Client: The target is the cell wall assembly/cell proliferation coordinating protein KNR4 from Saprospirales, possibly just one domain of it.

Target sequence: MKYFTKELLGNIKRPFRMEGFPYTEIEKVERIYGTRFPEAYREFLNLMGMRVDFFTGIDYSMYDLKLYKGGAESYLYSNFGDIGLTLLKEDDIVFVSSQGCNHFYMSTSEGENPPVHFINEGLLKLEPTQSYESFTKFIRKIGNI

Starting minibinder: MKKLFRAIRYFFRRLGMLIIQIGEFFSDIEGLASGEVSELRVKQSKYTVRKSFSDLKDDFKEVIKDIKEL

Structure prediction before any mutation:
Amino acid sequence: MKYFTKELLGNIKRPFRMEGFPYTEIEKVERIYGTRFPEAYREFLNLMGMRVDFFTGIDYSMYDLKLYKGGAESYLYSNFGDIGLTLLKEDDIVFVSSQGCNHFYMSTSEGENPPVHFINEGLLKLEPTQSYESFTKFIRKIGNI
Amino acid sequence: MKKLFRAIRYFFRRLGMLIIQIGEFFSDIEGLASGEVSELRVKQSKYTVRKSFSDLKDDFKEVIKDIKEL
């Protein structure tokens, strides 16, 4: 693991619940979605992507990425009209959704451990409310690890 | 009061998501039988429904807590 090191994983309170996907399944979803995932995200999916119950209050199944992106786009269109649809690029991945009104996304063009951008309910400007420096820092924050 | 209305809204949004995920679970079972869906996807759909139910319970507890704080 290049990004999910033993040190990062050492503080996981429920290691017996860690269950991921083989890379062959991840590659299948990449082909269906039409985008190669950042390597940090692939490592996450390989280590713990099967267990959608590690993090409470959020949805993060790799099988639902189109649903998450559709939800984010619908939200942005409702708030900003057609220009709202320009925030999320074609190769952007909305990989976490919370109650259909809070969205976390990353751009594959921003590297293999990219920043994570957050769009909250009640967005006032067409830009992320908050950003996390990298995918692994985002996972440590929401995982309290 | 604003906090309570937000909690109620979140509860019902989560309930809607649970209903969708239950539907997706049965769709995945049908897809498994037809060979279009992997066993891994069906396995994860089961975890997803269980997690959504647990999260819905937590959202309900937040509604009750906010009622008591009025």

Consultant: All structures and outcomes here come from comparing computed models of the complex, and none is measured.

Client: What does R13N+R41Q+D59Q do to the binder?

Consultant: It is a predicted gain and becomes the template, the design that later mutants build on and are compared with. In helix 1, N13 gives up arginine's salt bridge to target E121 and contact with C101, and hydrogen-bonds to the backbone of Q99. In helix 2, Q41 still lies against target Y63, while binder Q59 has no steady partner. Binder R14 also gains a salt bridge to the target's D59. No single mutation can take the credit.

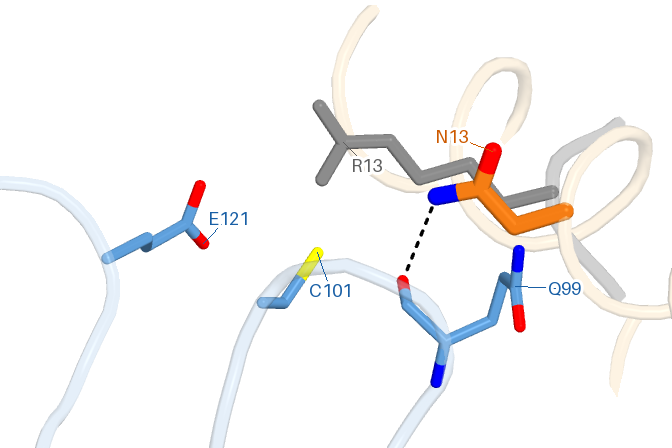
R13N with target Q99, C101 and E121; in close-ups the old side chain is gray, the new one orange and target residues blue. Throughout, dashed lines are the polar contacts of just the one model drawn; a bond that most other predictions lack is treated as absent in the text.

Client: What about Q21D, in helix 1?

Consultant: It scores below the template. Binder Q21 hydrogen-bonds to target D59, whereas aspartate finds no lasting contact. Putting an acid near another acid probably costs more than the new salt bridge from binder K51 to target D59 returns.

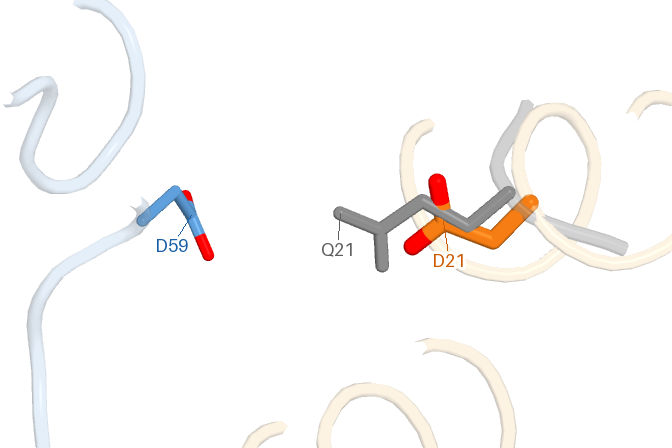
Q21D with target D59.

Client: And L40V, in helix 2?

Consultant: Predicted binding is about unchanged, so leucine stays. L40 rests on target F21, P22, E25 and M50, and valine reaches all but P22. A slightly smaller hydrophobic side chain seems adequate for this largely nonpolar patch.

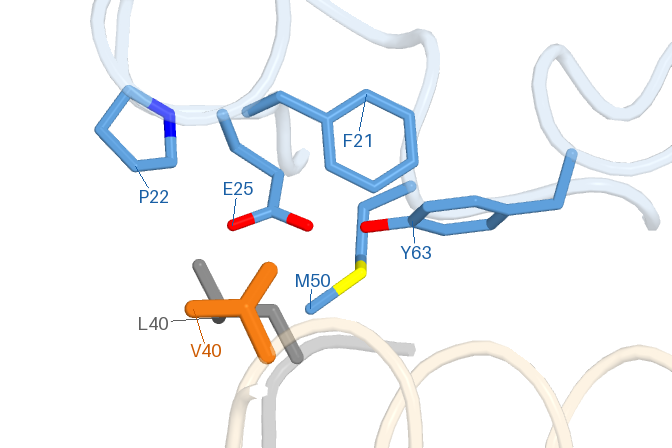
L40V with target F21, P22, E25, M50 and Y63.

Client: How does Q41Y+Q44L fare?

Consultant: It is far less likely to bind, by the model, which cannot place it reliably. In the template, Q41 touches target Y63. Q44 nestles among target F21, M50, S61 and Y63, hydrogen-bonding to S61 and the backbone of G49 and M50. Leucine cannot make those bonds, and tyrosine adds bulk nearby, so either could be responsible.

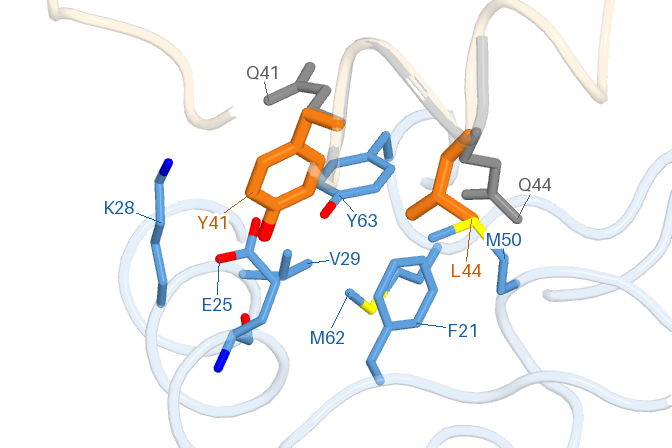
Q44L and Q41Y laid onto the earlier design's pose, with target F21, E25, K28, V29, M50, M62 and Y63.

Client: What happens with R6Y+R14Y+L40A?

Consultant: That combination is expected to reduce affinity. Binder R6 only grazes target E121, but R14 forms a salt bridge with target D59, and neither tyrosine finds a steady partner. A40 keeps target F21 and E25 while losing P22 and M50. The links from binder R9 and Y10 to E121 also go, so the loss may have several sources.

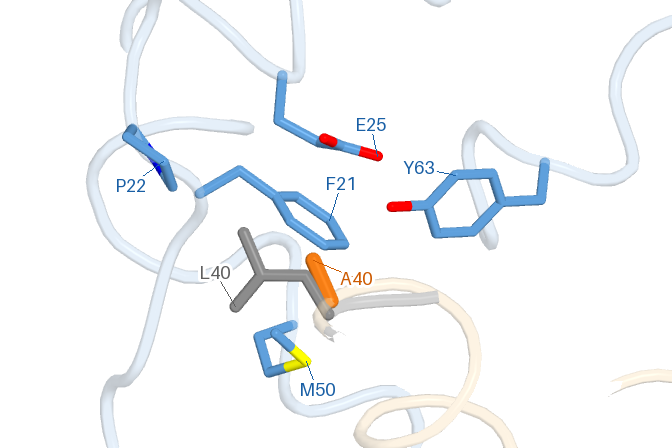
L40A with target F21, P22, E25, M50 and Y63.

Client: What about Y47N, further along helix 2?

Consultant: The model gives a loss. Binder Y47 lies against target R51, while asparagine touches V52 instead. An aromatic ring offers arginine a broad surface, which a small amide probably cannot replace.

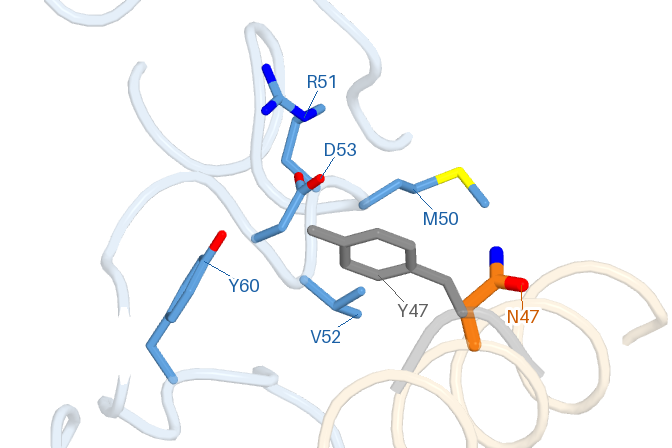
Y47N with target M50, R51, V52, D53 and Y60.

Client: And Q21H+S38M+Q41N?

Consultant: It scores about level with the template, which stays. H21 preserves the hydrogen bond to target D59, and N41 the contact with target Y63. In the binder's loop, M38 trades serine's hydrogen bond to target E25 for contact with K28 and Y63. Binder M17 picks up target G57, but R9, Y10 and R14 lose their bonds to target acids, so gains and losses may cancel.

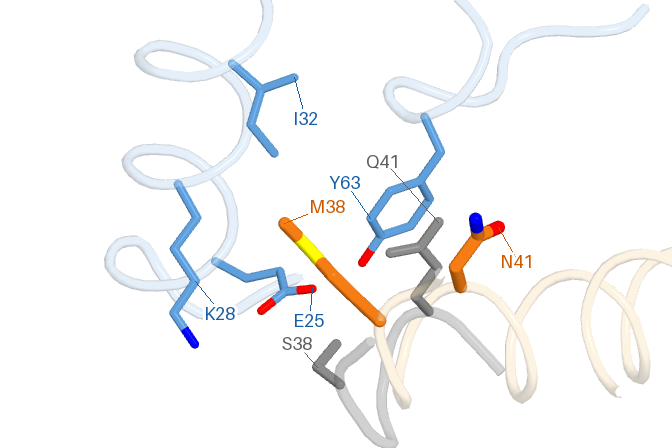
S38M and Q41N with target E25, K28, I32 and Y63.

Client: What does R9F+I20L do in helix 1?

Consultant: The mutant is less likely to bind, by the model. Binder R9 forms a salt bridge with target E121, whereas phenylalanine only brushes E121 and C101. L20 sits more fully against target L67 than isoleucine does, and binder R6 takes over the bridge. These apparently fail to compensate, though the mutations cannot be judged separately.

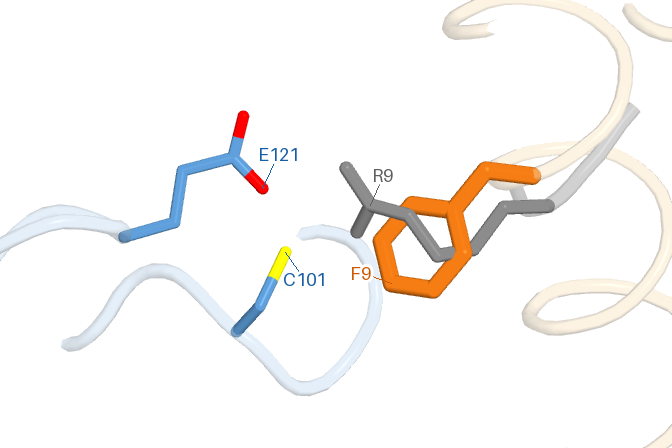
R9F with target C101 and E121.

Client: And E24D, on the same helix?

Consultant: It is a predicted loss. Both glutamate and aspartate put a negative charge near target D64, and nothing else changes in the contacts, so they leave this result unexplained.

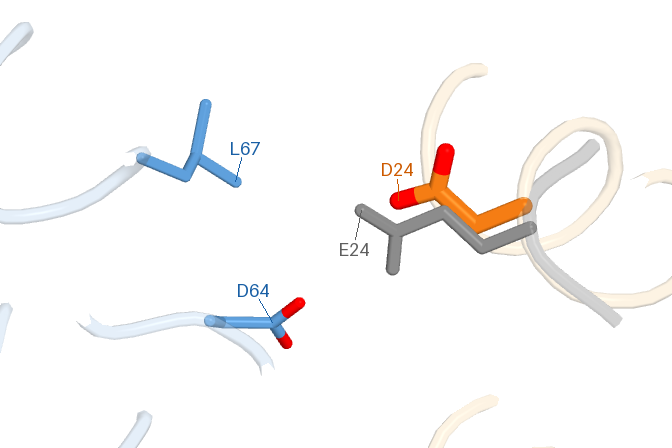
E24D with target D64 and L67.

Client: How about S38I+Y47W?

Consultant: This pair scores below the template. I38 touches target E25 but cannot hydrogen-bond to it as serine does. W47 keeps target R51 and adds Y60, while elsewhere binder R9 and Y10 lose their bonds to target E121. The larger ring gives no net benefit here, but the isoleucine may be the cause.

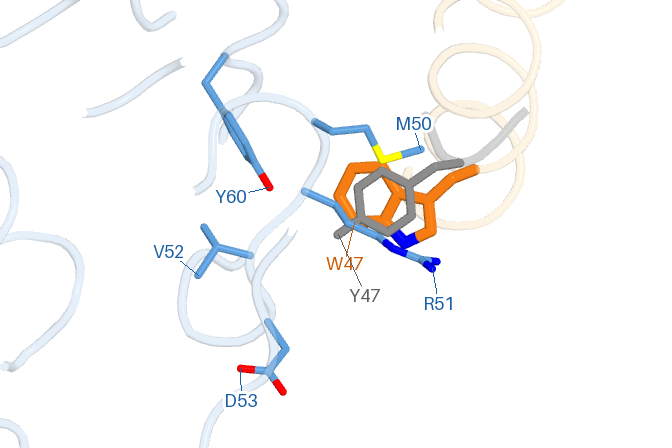
Y47W with target M50, R51, V52, D53 and Y60.

Client: What comes of K43R, in helix 2?

Consultant: The prediction hardly moves, and lysine stays. Both side chains form a salt bridge with target E19 and lie against M50. Either long, positively charged residue seems to serve.

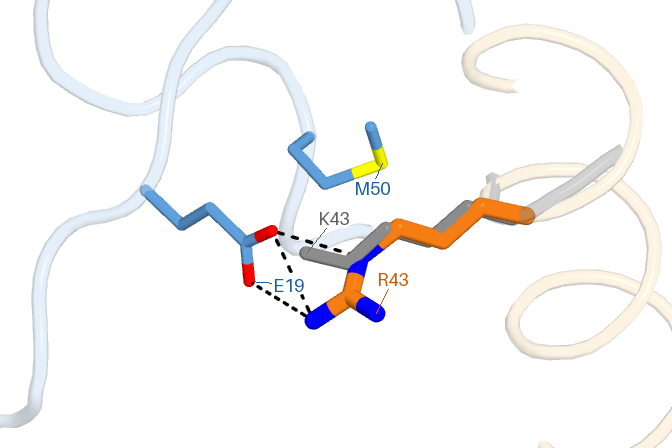
K43R with target E19 and M50.

Client: What about Y47Q?

Consultant: It is expected to reduce affinity. Like asparagine, glutamine leaves target R51 for V52, and binder D55 again loses its hydrogen bond to the backbone of target G57. A longer amide does not make up the difference, which supports a preference for the ring.

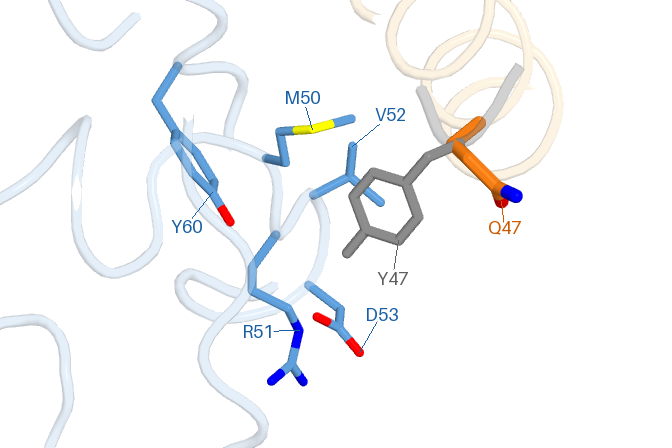
Y47Q with target M50, R51, V52, D53 and Y60.

Client: And L40Q+Q41W?

Consultant: The predicted loss is large, and no dependable binding arrangement emerges. Glutamine puts a polar group where binder L40 covers target F21, P22 and M50, while tryptophan puts a bulky ring where Q41 meets target Y63. Both are plausible causes.

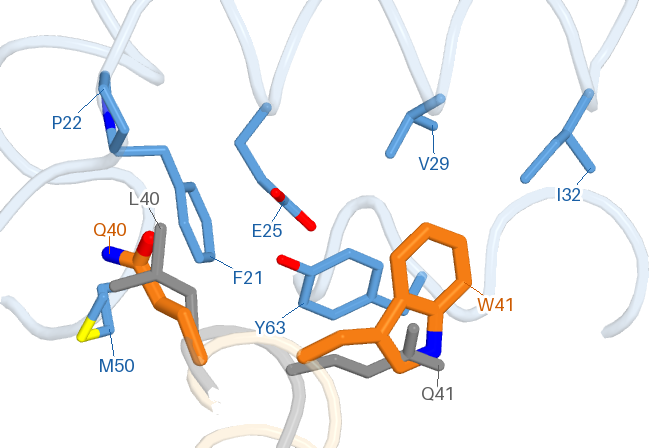
L40Q and Q41W with target F21, P22, E25, V29, I32, M50 and Y63.

Client: What does Q44N do?

Consultant: It is expected to enhance affinity, and becomes the template. N44 keeps the contacts with target F21, M50 and Y63 and the hydrogen bond to S61, but drops glutamine's bonds to the backbone of G49 and M50. Those are evidently dispensable, and the shorter amide may fit this site more comfortably. Elsewhere, binder R14 gains a hydrogen bond to the backbone of target G57, and binder Q21 shifts from target D59 to D64.

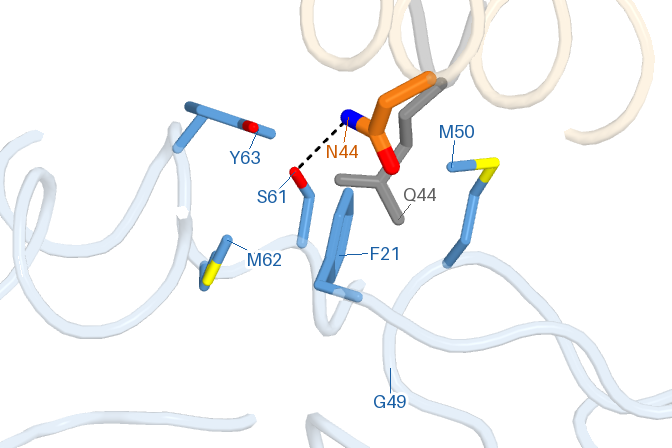
Q44N with target F21, G49, M50, S61, M62 and Y63.

Client: How does Q21R+Q41L+K43Q compare with that?

Consultant: It scores far below, with its position on the target uncertain. The mutations replace binder Q21, which bonds to target D64, Q41 against target Y63, and K43, which pairs with target E19. Losing that charge pair or making position 41 hydrophobic could matter, and arginine at 21 cannot be judged alone.

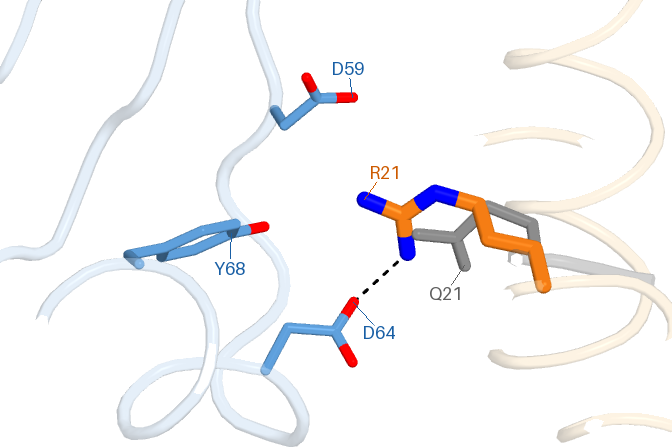
Q21R with target D59, D64 and Y68.

Client: What about R6K+Y47P?

Consultant: By the model, it is much less likely to bind, and no trustworthy complex forms. Binder R6 has only a glancing contact with target E121, but Y47 in this template lies against target E19, M50 and R51 and hydrogen-bonds to E19. Proline removes the ring and tends to break helices, making it the likelier cause.

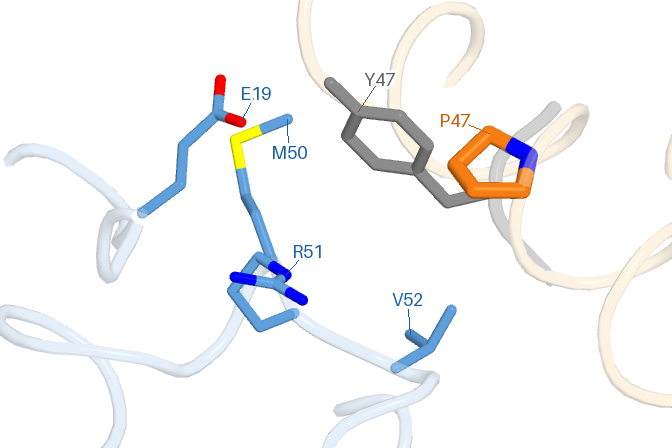
Y47P with target E19, M50, R51 and V52.

Client: And I20V+Q41G?

Consultant: A large drop in affinity is predicted. V20 makes fuller contact with target L67 than isoleucine does, while G41 only skims target E25 and Y63. I suspect the glycine, which removes the side chain resting on Y63 and may loosen helix 2, though no mutant isolates it.

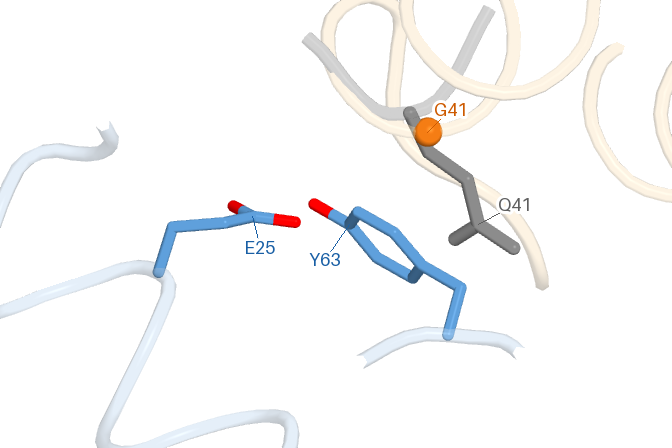
Q41G with target E25 and Y63.

Client: What happens with Q21Y+S45A?

Consultant: The mutant is more likely to bind, by the model, and becomes the template. Where binder Q21 bonds to target D64, Y21 both hydrogen-bonds to target D59 and lies against it. Binder R14 loses its salt bridge to that residue but gains contact with target Q99. Position 45 has no steady target contact before or after, though alanine may stabilize helix 2. Either mutation could contribute.

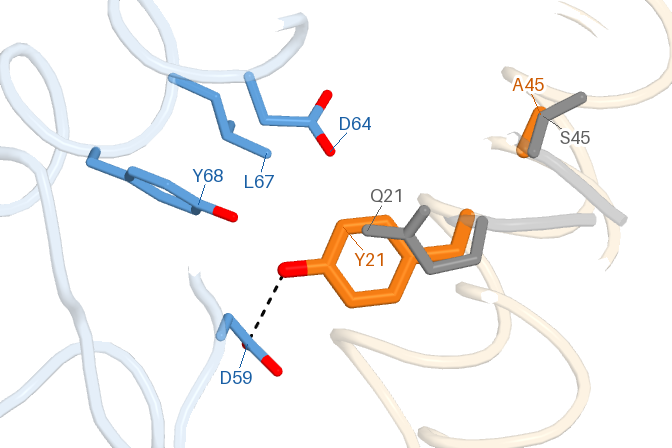
Q21Y and S45A with target D59, D64, L67 and Y68.

Client: Which design is best overall?

Consultant: That last one, carrying R13N+Q21Y+R41Q+Q44N+S45A+D59Q. It scores far above the start, and its interface is predicted with confidence.

Final sequence: MKKLFRAIRYFFNRLGMLIIYIGEFFSDIEGLASGEVSELQVKNAKYTVRKSFSDLKDQFKEVIKDIKEL

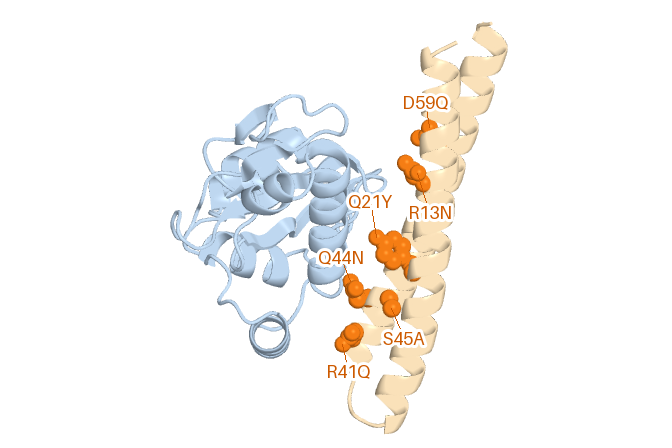
The whole final complex, with the target pale blue, the binder pale orange and side chains that differ from the start as orange spheres.

Client: So what does this target want from a binder?

Consultant: On helix 2, the predictions favor a hydrophobic leucine or valine at 40 against target F21, and a long positive side chain at 43 for target E19. They prefer asparagine to glutamine at 44, where it bonds to target S61, and tyrosine at 47 against target R51. Position 41, beside target Y63, seems suited to a modest polar residue. Binder K51 and D55 bond to the target backbone at I58 and G57, though neither is varied.

On helix 1, the favored design has R9 and Y10 at target E121, N13 and R14 by target Q99, and tyrosine at 21, offering target D59 both a ring and a hydrogen bond. In the loop, S38 bonds to target E25.

The predictions argue against aspartate at 21 or 24 and amides at 47. Less certainly, because these appear only alongside other mutations, they suggest avoiding glycine or large hydrophobic residues at 41, alanine or glutamine at 40, leucine at 44, proline at 47, and removal of the positive charge at 9, 14 or 43.